# A minibinder against the histidine-rich face of SprT

The surface of the Pseudomonadaceae protein SprT covered by this binder had two main parts. One combined short strands and loops with a cluster of histidines. The other, toward the C-terminus, mixed arginines with aromatic side chains.

Target sequence: MPDQLNSRVETCYQQAEAFFKRTFKRPVVSFQLRGQKAGVAHLHENLLRFNPQLYKENAEDFLRQTVPHEVAHLIAHQLFGGSIQPHGEEWQLIMRGVYELPPNRCHTYAVKRRSVIRYIYRCPCPDSDFPFTAQRHGMVRKGRRYLCRRCREPLVFSGETRTE

The starting design was an acidic, largely helical minibinder of 85 residues: QEEPMTLADKTVDLFKNDPKFREEFKKKFEEFLEENFKDNPEIMGYFDFGNDEDVLEILEDDDFFDEDEDEKFYLFLFEFLKEFQ

A model of the two together, with the target as the first chain:
């Protein structure tokens, strides 16, 4: 599994080298990424992090689109430095020109649906609605206080939950 | 085996171990959040940005910011870390 992804990263680099007629430093590749993001490019560390669960569930599209998307950020940084916008003209040039892919910013894969409980907190503001995660609700039960930024009053558990 | 360190990982390490870094970071991070996310009620519900654990929760959560928000966040970390050195 990681072997195919590492090979795709190398292929993406070879394509960029052929296109720009220069070499590019290869990144460190990590699979320590959880949650909803498929990948993250860390420009100053020359590091790519890929989500192994999303890769396993979406391997073909991940290799086709996600890997070049993240590699293009590193290539753009090496070509043009840190003064560029990450999804700006430079990144778009690489996506269209080197990888022949549309330069779409947001590529999230369907995540397994899970019943998620939100704990509704309120302050005196009209129509206040602060859906807390279970983790944050637990912190409140341990004594943590969260304040409404607008009215500066404590957020108080309403007794309501909402399933998402 | 050591994992590669992101800018967020470096920030967390300094935040935990350097009191001067911690106080300066909290001040600048609150400014960053207010300037860039003032209309986001989920983020702005963290009114007590002087709380170390709230700051760490944000720094350690890869999903806290979306892809466009991450762009601004990692640039902020880079510039802050550069100037602090």
């Amino acid at each position: 599994m990681p072997d195919q992804l590492n090979s795709r990263v190398e292929t993406c680099y070879q394509q960029a080298e052929a296109f720009f007629k220069r070499t590019f430093k290869r990144p460190v590749v990590s699979f320590q990424l959880r949650g909803q993001k498929a990948g993250v490019a860390h420009l100053h560390e020359n590091l790519l992090r890929f989500n192994p669960q999303l890769y396993k569930e979406n391997a073909e599209d991940f290799l086709r689109q996600t890997v070049p998307h993240e590699v293009a950020h590193l290539i753009a940084h090496q070509l043009f430095g840190g003064s560029i916008q990450p999804h700006g003209e430079e990144w778009q040039l690489i996506m269209r020109g080197v990888y022949e892919l549309p330069p779409n910013r947001c590529h999230t894969y369907a995540v397994k649906r899970r019943s998620v409980i939100r704990y509704i907190y309120r302050c005196p503001c009209p129509d206040s609605d602060f859906p807390f995660t279970a983790q944050r609700h637990g912190m409140v039960r341990k004594g943590r206080r969260y304040l409404c930024r607008r009215c500066r009053e404590p957020l108080v558990f309403s007794g309501e939950t909402r399933t998402e | 085996q050591e994992e590669p360190m992101t800018l967020a990982d470096k920030t967390v390490d300094l935040f935990k171990n350097d009191p001067k870094f911690r106080e300066e970071f909290k001040k600048k991070f609150e400014e960053f959040l207010e300037e860039n996310f003032k209309d986001n009620p989920e983020i702005m519900g963290y009114f007590d940005f002087g709380n170390d654990e709230d700051v760490l929760e944000i720094l350690e959560d890869d999903d806290f910011f979306d892809e466009d928000e991450d762009e601004k966040f990692y640039l902020f970390l880079f510039e802050f870390l550069k100037e602090f050195q």

All structures and effects on binding described here came from a structure prediction model, so they are plausible estimates and not measurements. A script chose the mutations, and each trial was built on and compared with the best design so far.

## The acidic stretch leading into helix 5

Trial 1 made F47K+E67L, and the modelled interface deteriorated. E67, in binder helix 5, had hydrogen-bonded to target H87, while the loop residue F47 had only grazed target R149. The variant could not be placed reliably. Leucine cannot make that hydrogen bond, and lysine may have been repelled by the arginine, but the two effects were not separated.

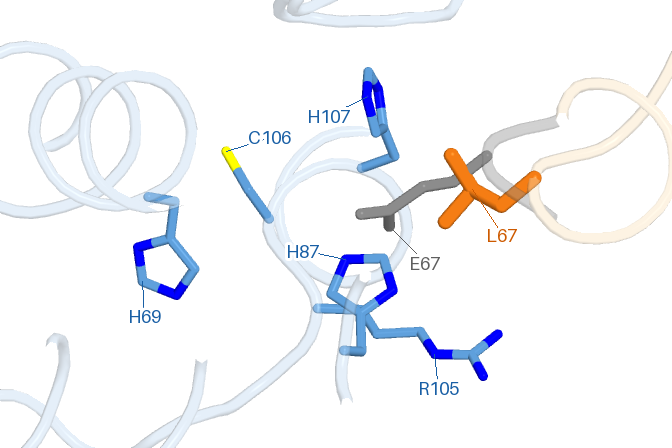
E67L near target H69, H87 and R105, with the old side chain gray, the new one orange and target residues blue. Here and below, any dashes link polar atoms that lie close in one sampled model; only those that persist from model to model count as bonds in the text.

With E30Y+D62K+E67D in trial 2, the modelled interface deteriorated sharply, and no dependable pose emerged. The binder's loop residue D62 had formed a salt bridge with target R49 and a backbone hydrogen bond to K37, making its charge reversal a likely cause. Shortening E67, or replacing E30 in helix 2 near target R149, may also have mattered.

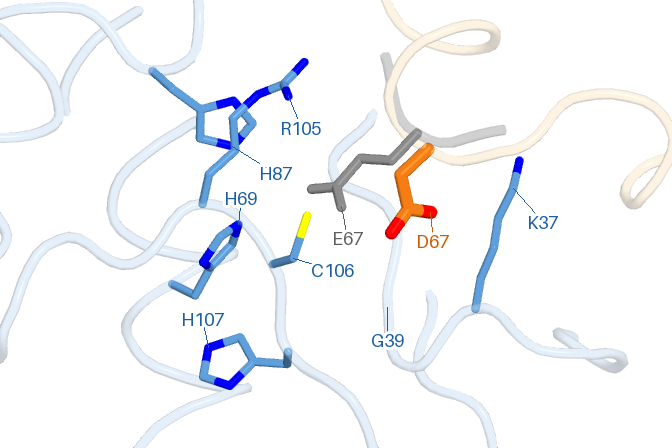
E67D among target K37, H69, H87 and R105.

Trial 3, D70W+F78H, also caused the modelled interface to deteriorate. In helix 5, D70 had paired with target K37 and F78 had rested against target H44. The new binding geometry was uncertain, so the cost could have come from the lost charge, tryptophan's bulk or the smaller ring at 78. The starting design remained the best so far.

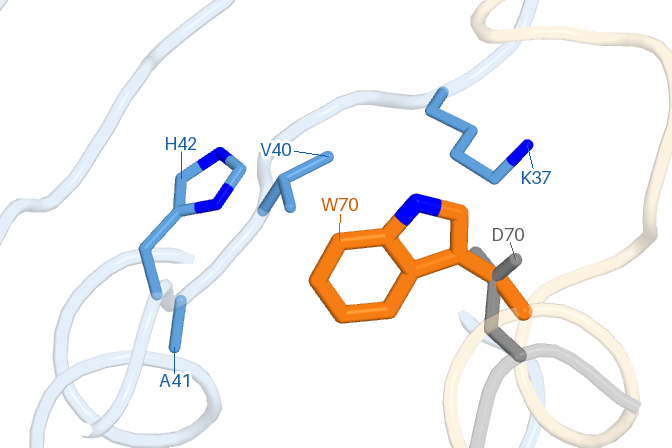
D70W beside target K37, V40, A41 and H42.

## The contact with target H44 and the outlying patches

Trial 4 made F78Y alone, and the modelled interface improved. Both rings packed against target H44, and elsewhere binder N51 lost a hydrogen bond to target R144, so the contacts did not explain the gain. Tyrosine keeps a flat aromatic face and adds a hydroxyl, which may have suited a polar neighbour. F78Y was carried forward.

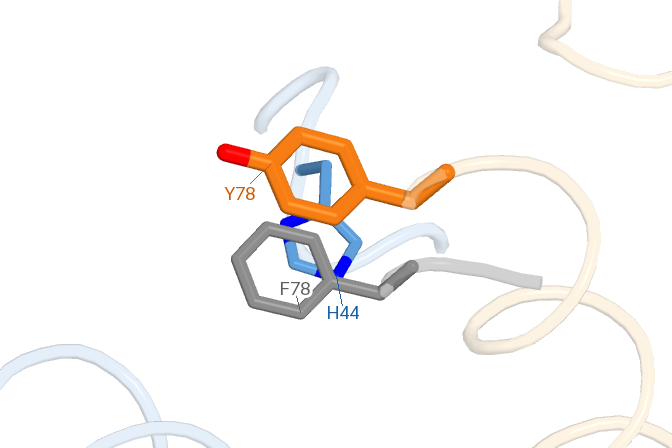
F78Y next to target H44.

After P41W+Y78H in trial 5, the modelled interface was about the same. In helix 3, P41 had touched target F130, and tryptophan extended that contact to C125, S128 and R150. Binder H78 still lay against target H44. Either both mutations were tolerated or their effects cancelled, and neither was kept.

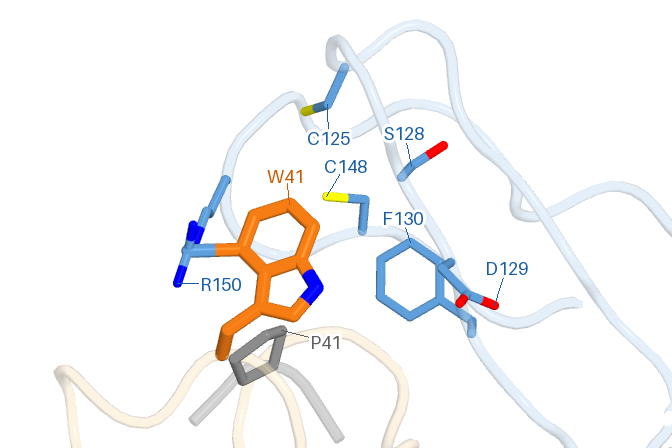
P41W with target C125, S128, F130 and R150.

Trial 6 introduced E42Y and left the modelled interface essentially unchanged. Glutamate and tyrosine at this helix 3 position both leaned on target P131, suggesting that the contact depended little on charge or aromaticity. E42 stayed.

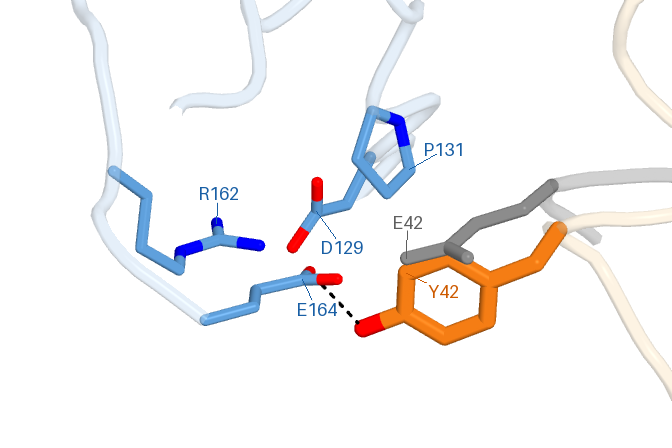
E42Y near target D129 and P131.

In trial 7, D66R+D68P, the modelled interface deteriorated. Binder position 66 merely traded a glancing contact with target K37 for one with Q36. D68 in helix 5, however, had hydrogen-bonded to target H87 and formed a salt bridge with R105, whereas proline made no lasting contact. That loss was the likelier cause, although arginine may also have been unwelcome near this basic surface.

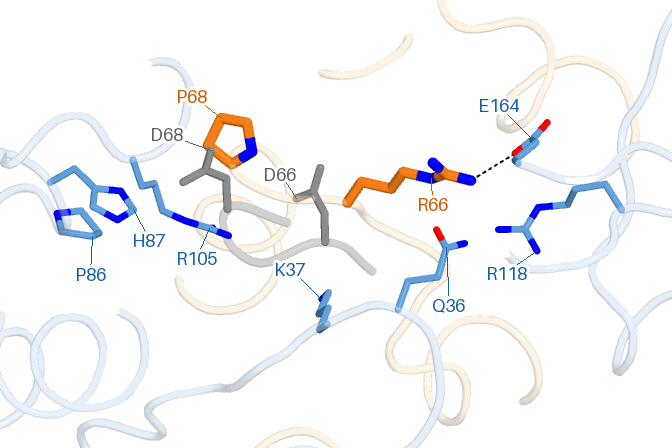
D66R and D68P with target Q36, K37, H87 and R105.

Trial 8 combined D66N+Y78I, and the modelled interface deteriorated severely. Binder D66 had only brushed target K37, while Y78 had packed against target H44. With no trustworthy pose for the variant, the explanation remained tentative: branched isoleucine was probably a poor substitute for a flat ring, though removing the loop's charge could have contributed.

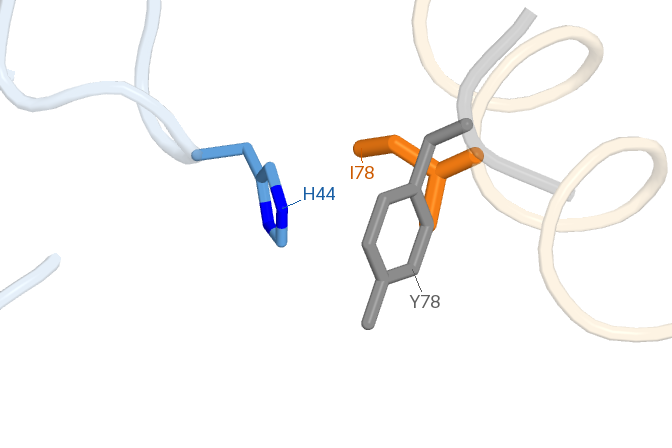
Y78I beside target H44.

M5I+E30K, in trial 9, brought a large deterioration of the modelled interface and left the binder's placement unresolved. M5, in the binder's N-terminal loop, had scarcely reached target E45. E30, by contrast, formed a salt bridge with target R149 in the best design so far. Lysine presumably turned that attraction into repulsion, although it was not tested alone.

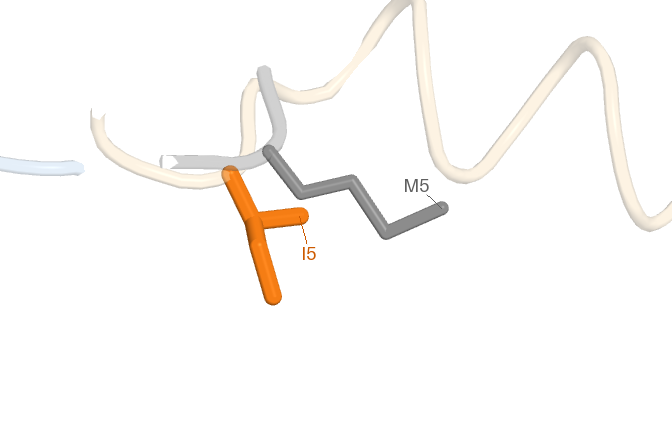
M5I, with the variant laid onto the earlier design's pose.

Trial 10 made the single mutation Y78Q, and the modelled interface deteriorated. Tyrosine had lain against target H44, but the glutamine variant had no reliable pose. A flexible polar side chain apparently could not stand in for the ring.

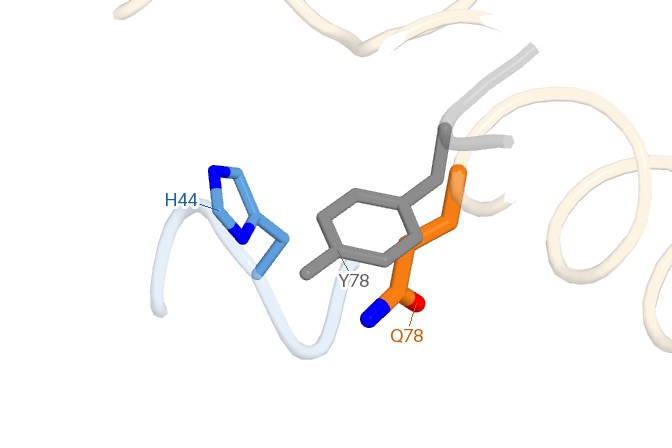
Y78Q next to target H44.

With Y78S in trial 11, the modelled interface again deteriorated. Serine still touched target H44, but it offers much less surface than tyrosine, which may explain the result. Elsewhere, binder E3 lost its hydrogen bond to target S30, and binder Y46 gained contact with target F130.

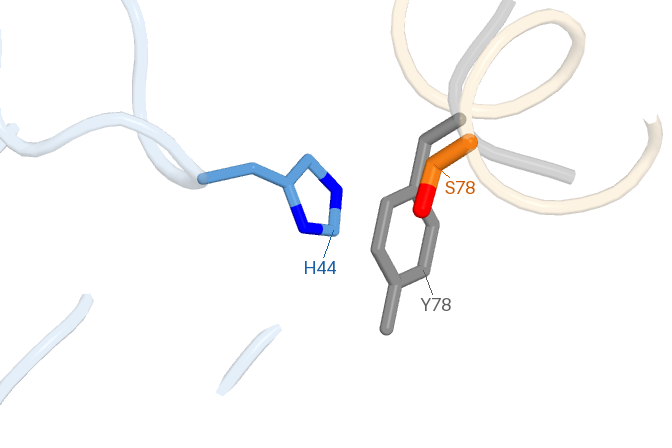
Y78S alongside target H44.

Trial 12 paired G45S+Y78F, and the modelled interface held roughly level. G45 in helix 3 had skimmed the target around F130 and L147, while serine made a backbone hydrogen bond to target R136. F78 kept the contact with target H44. Since phenylalanine had been inferior to tyrosine in trial 4, G45S may have offset the reversion. The best design so far still carried only F78Y.

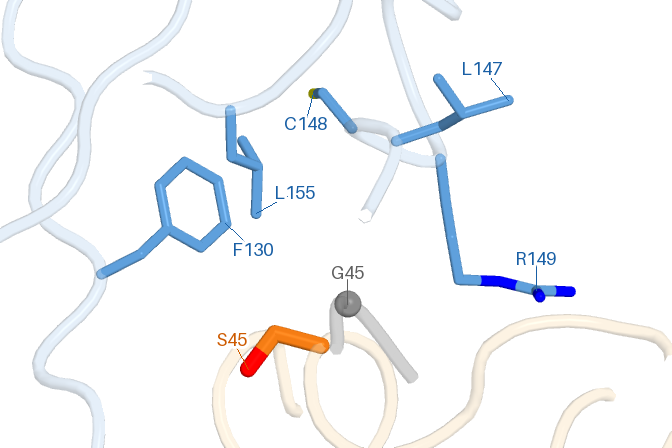
G45S near target F130, L147, R149 and L155.

## The face of helix 5 and the nearby loops

Trial 13 made F49I+Y74Q, and the modelled interface improved. In helix 5, Y74 had packed against target H42. Glutamine kept that contact and added hydrogen bonds to the backbone of target A41 and L43, a role suited to an amide that can both donate and accept. The loop residue I49 made only a faint new contact with target R149, so Y74Q was the more probable contributor. Both mutations were carried forward, despite the loss of the salt bridge between binder D70 and target K37.

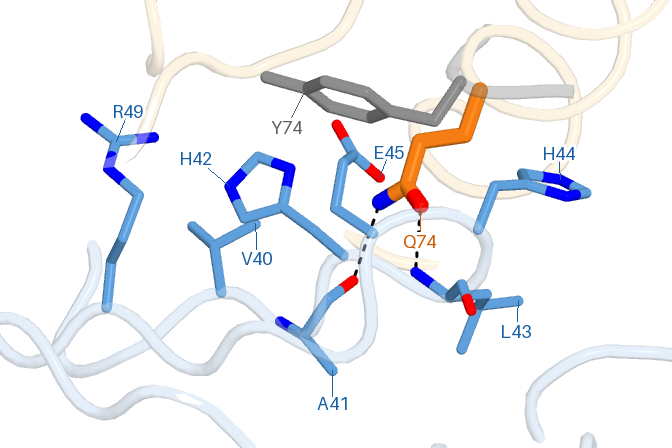
Y74Q with target A41, H42 and L43.

D68F followed in trial 14, and the modelled interface deteriorated greatly. Aspartate had packed against target P86 and H87 and hydrogen-bonded to the latter. Phenylalanine touched H87 and C106 but could not make that bond. Binder E67 and E71 also lost their packing on target H69 and L43, respectively, suggesting that the bulky ring disturbed the seating of helix 5.

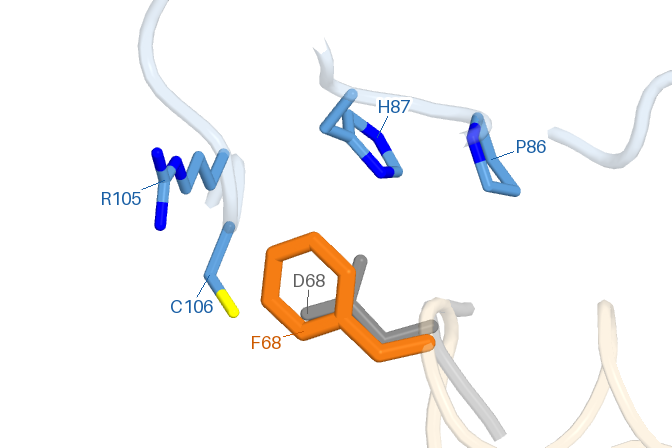
D68F among target P86, H87, R105 and C106.

In trial 15, F65V made the modelled interface deteriorate. The backbone hydrogen bond from this loop position to target K37 survived, so the contacts offered no clear reason. Phenylalanine may have helped shape the binder's own loop.

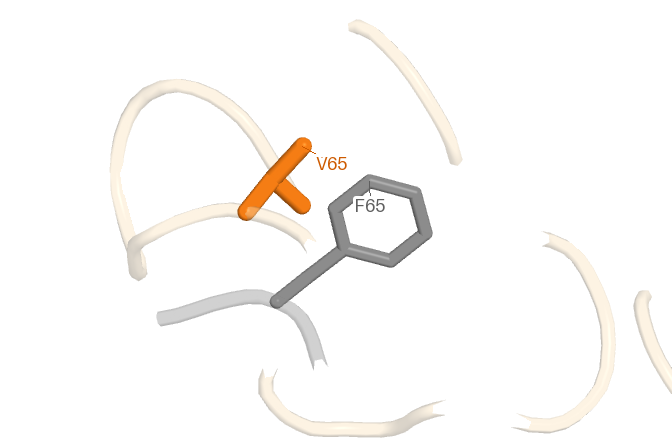
F65V in the binder's loop.

Trial 16, L75G, made little difference to the modelled interface. Leucine in helix 5 had only just reached target H44 and G82, and glycine remained marginally in touch with H44. Binder D54 lost its salt bridge with target R144 at no evident cost. The mutation was not retained.

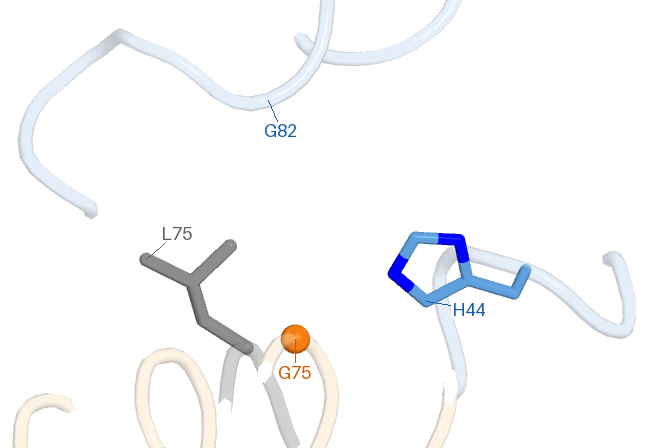
L75G near target H44 and G82.

With K26I+D54T+E71L in trial 17, the modelled interface improved. E71 in helix 5 had packed against target L43 and P86 and hydrogen-bonded to H73. Leucine packed against all of these, plausibly a better match for a largely nonpolar site. Position 26 in helix 2 had no stable target contact before or after, and D54T in helix 4 gave up the salt bridge to target R144. E71L was the likeliest source of the gain but was not isolated, and all three were carried forward.

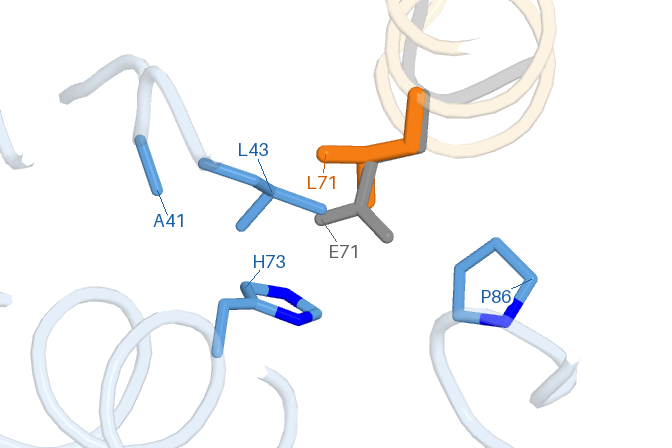
E71L among target A41, L43, H73 and P86.

Trial 18 made G50L, and the modelled interface stayed much as it was. Neither residue at this loop position engaged the target consistently, and the loss of packing between binder M44 and target R149 had little apparent effect. G50 was kept.

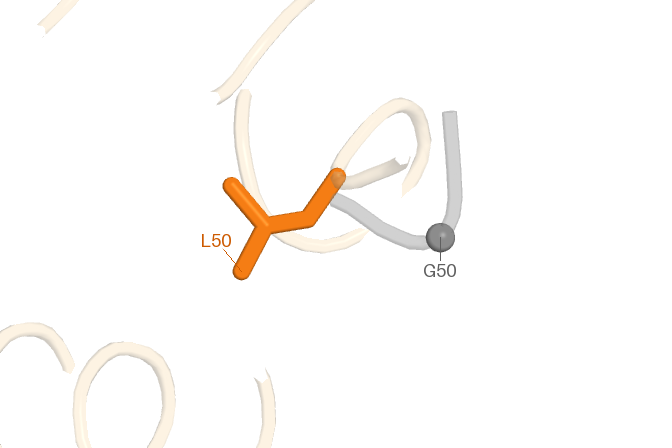
G50L, with the old binder laid onto the new pose.

## The interface as a whole

The best design overall came from trial 17 and carried K26I+F49I+D54T+E71L+Y74Q+F78Y. Its modelled interface was greatly improved over the start and was predicted with confidence.

Final sequence: QEEPMTLADKTVDLFKNDPKFREEFIKKFEEFLEENFKDNPEIMGYFDIGNDETVLEILEDDDFFDEDEDLKFQLFLYEFLKEFQ

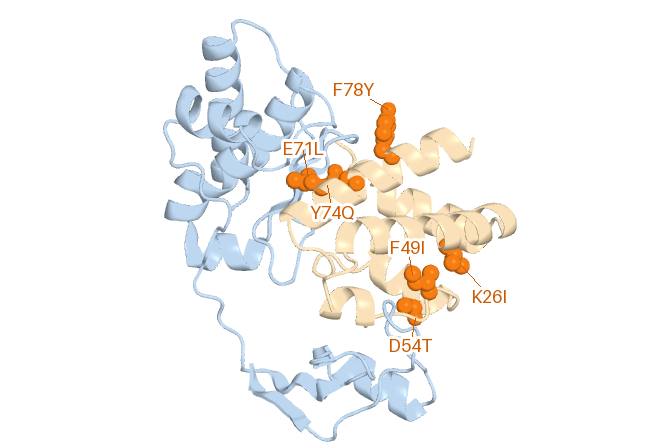
The final complex, with the target pale blue, the binder pale orange and side chains that differ from the start as orange spheres.

The predictions favored a helix 5 whose chemistry changed along its length. At one end, acidic E67 and D68 hydrogen-bonded to target H87, with E67 also reaching H69 and H73. Next came a leucine at 71 against target L43 and P86, and a glutamine at 74 bonded to the target backbone, though each arrived with other mutations. At 78, an aromatic ring suited target H44, with tyrosine the best supported choice.

Around that helix, the favored design kept its N-terminal segment against target V28, S30, E45 and L47. Its acids met the target's arginines: D62 with R49, E30 and E34 with R149, and D39 with R150. Binder positions 42, 50 and 75 tolerated the substitutions tried, and the salt bridges from D54 and D70 appeared dispensable.

The predictions argued most directly against a bulky nonpolar ring at 68, valine in place of F65, and nonaromatic residues at 78. With less certainty, because the mutations came in combination, they also disfavored replacing E67 or putting a positive charge at 30 or 62, opposite the target's arginines.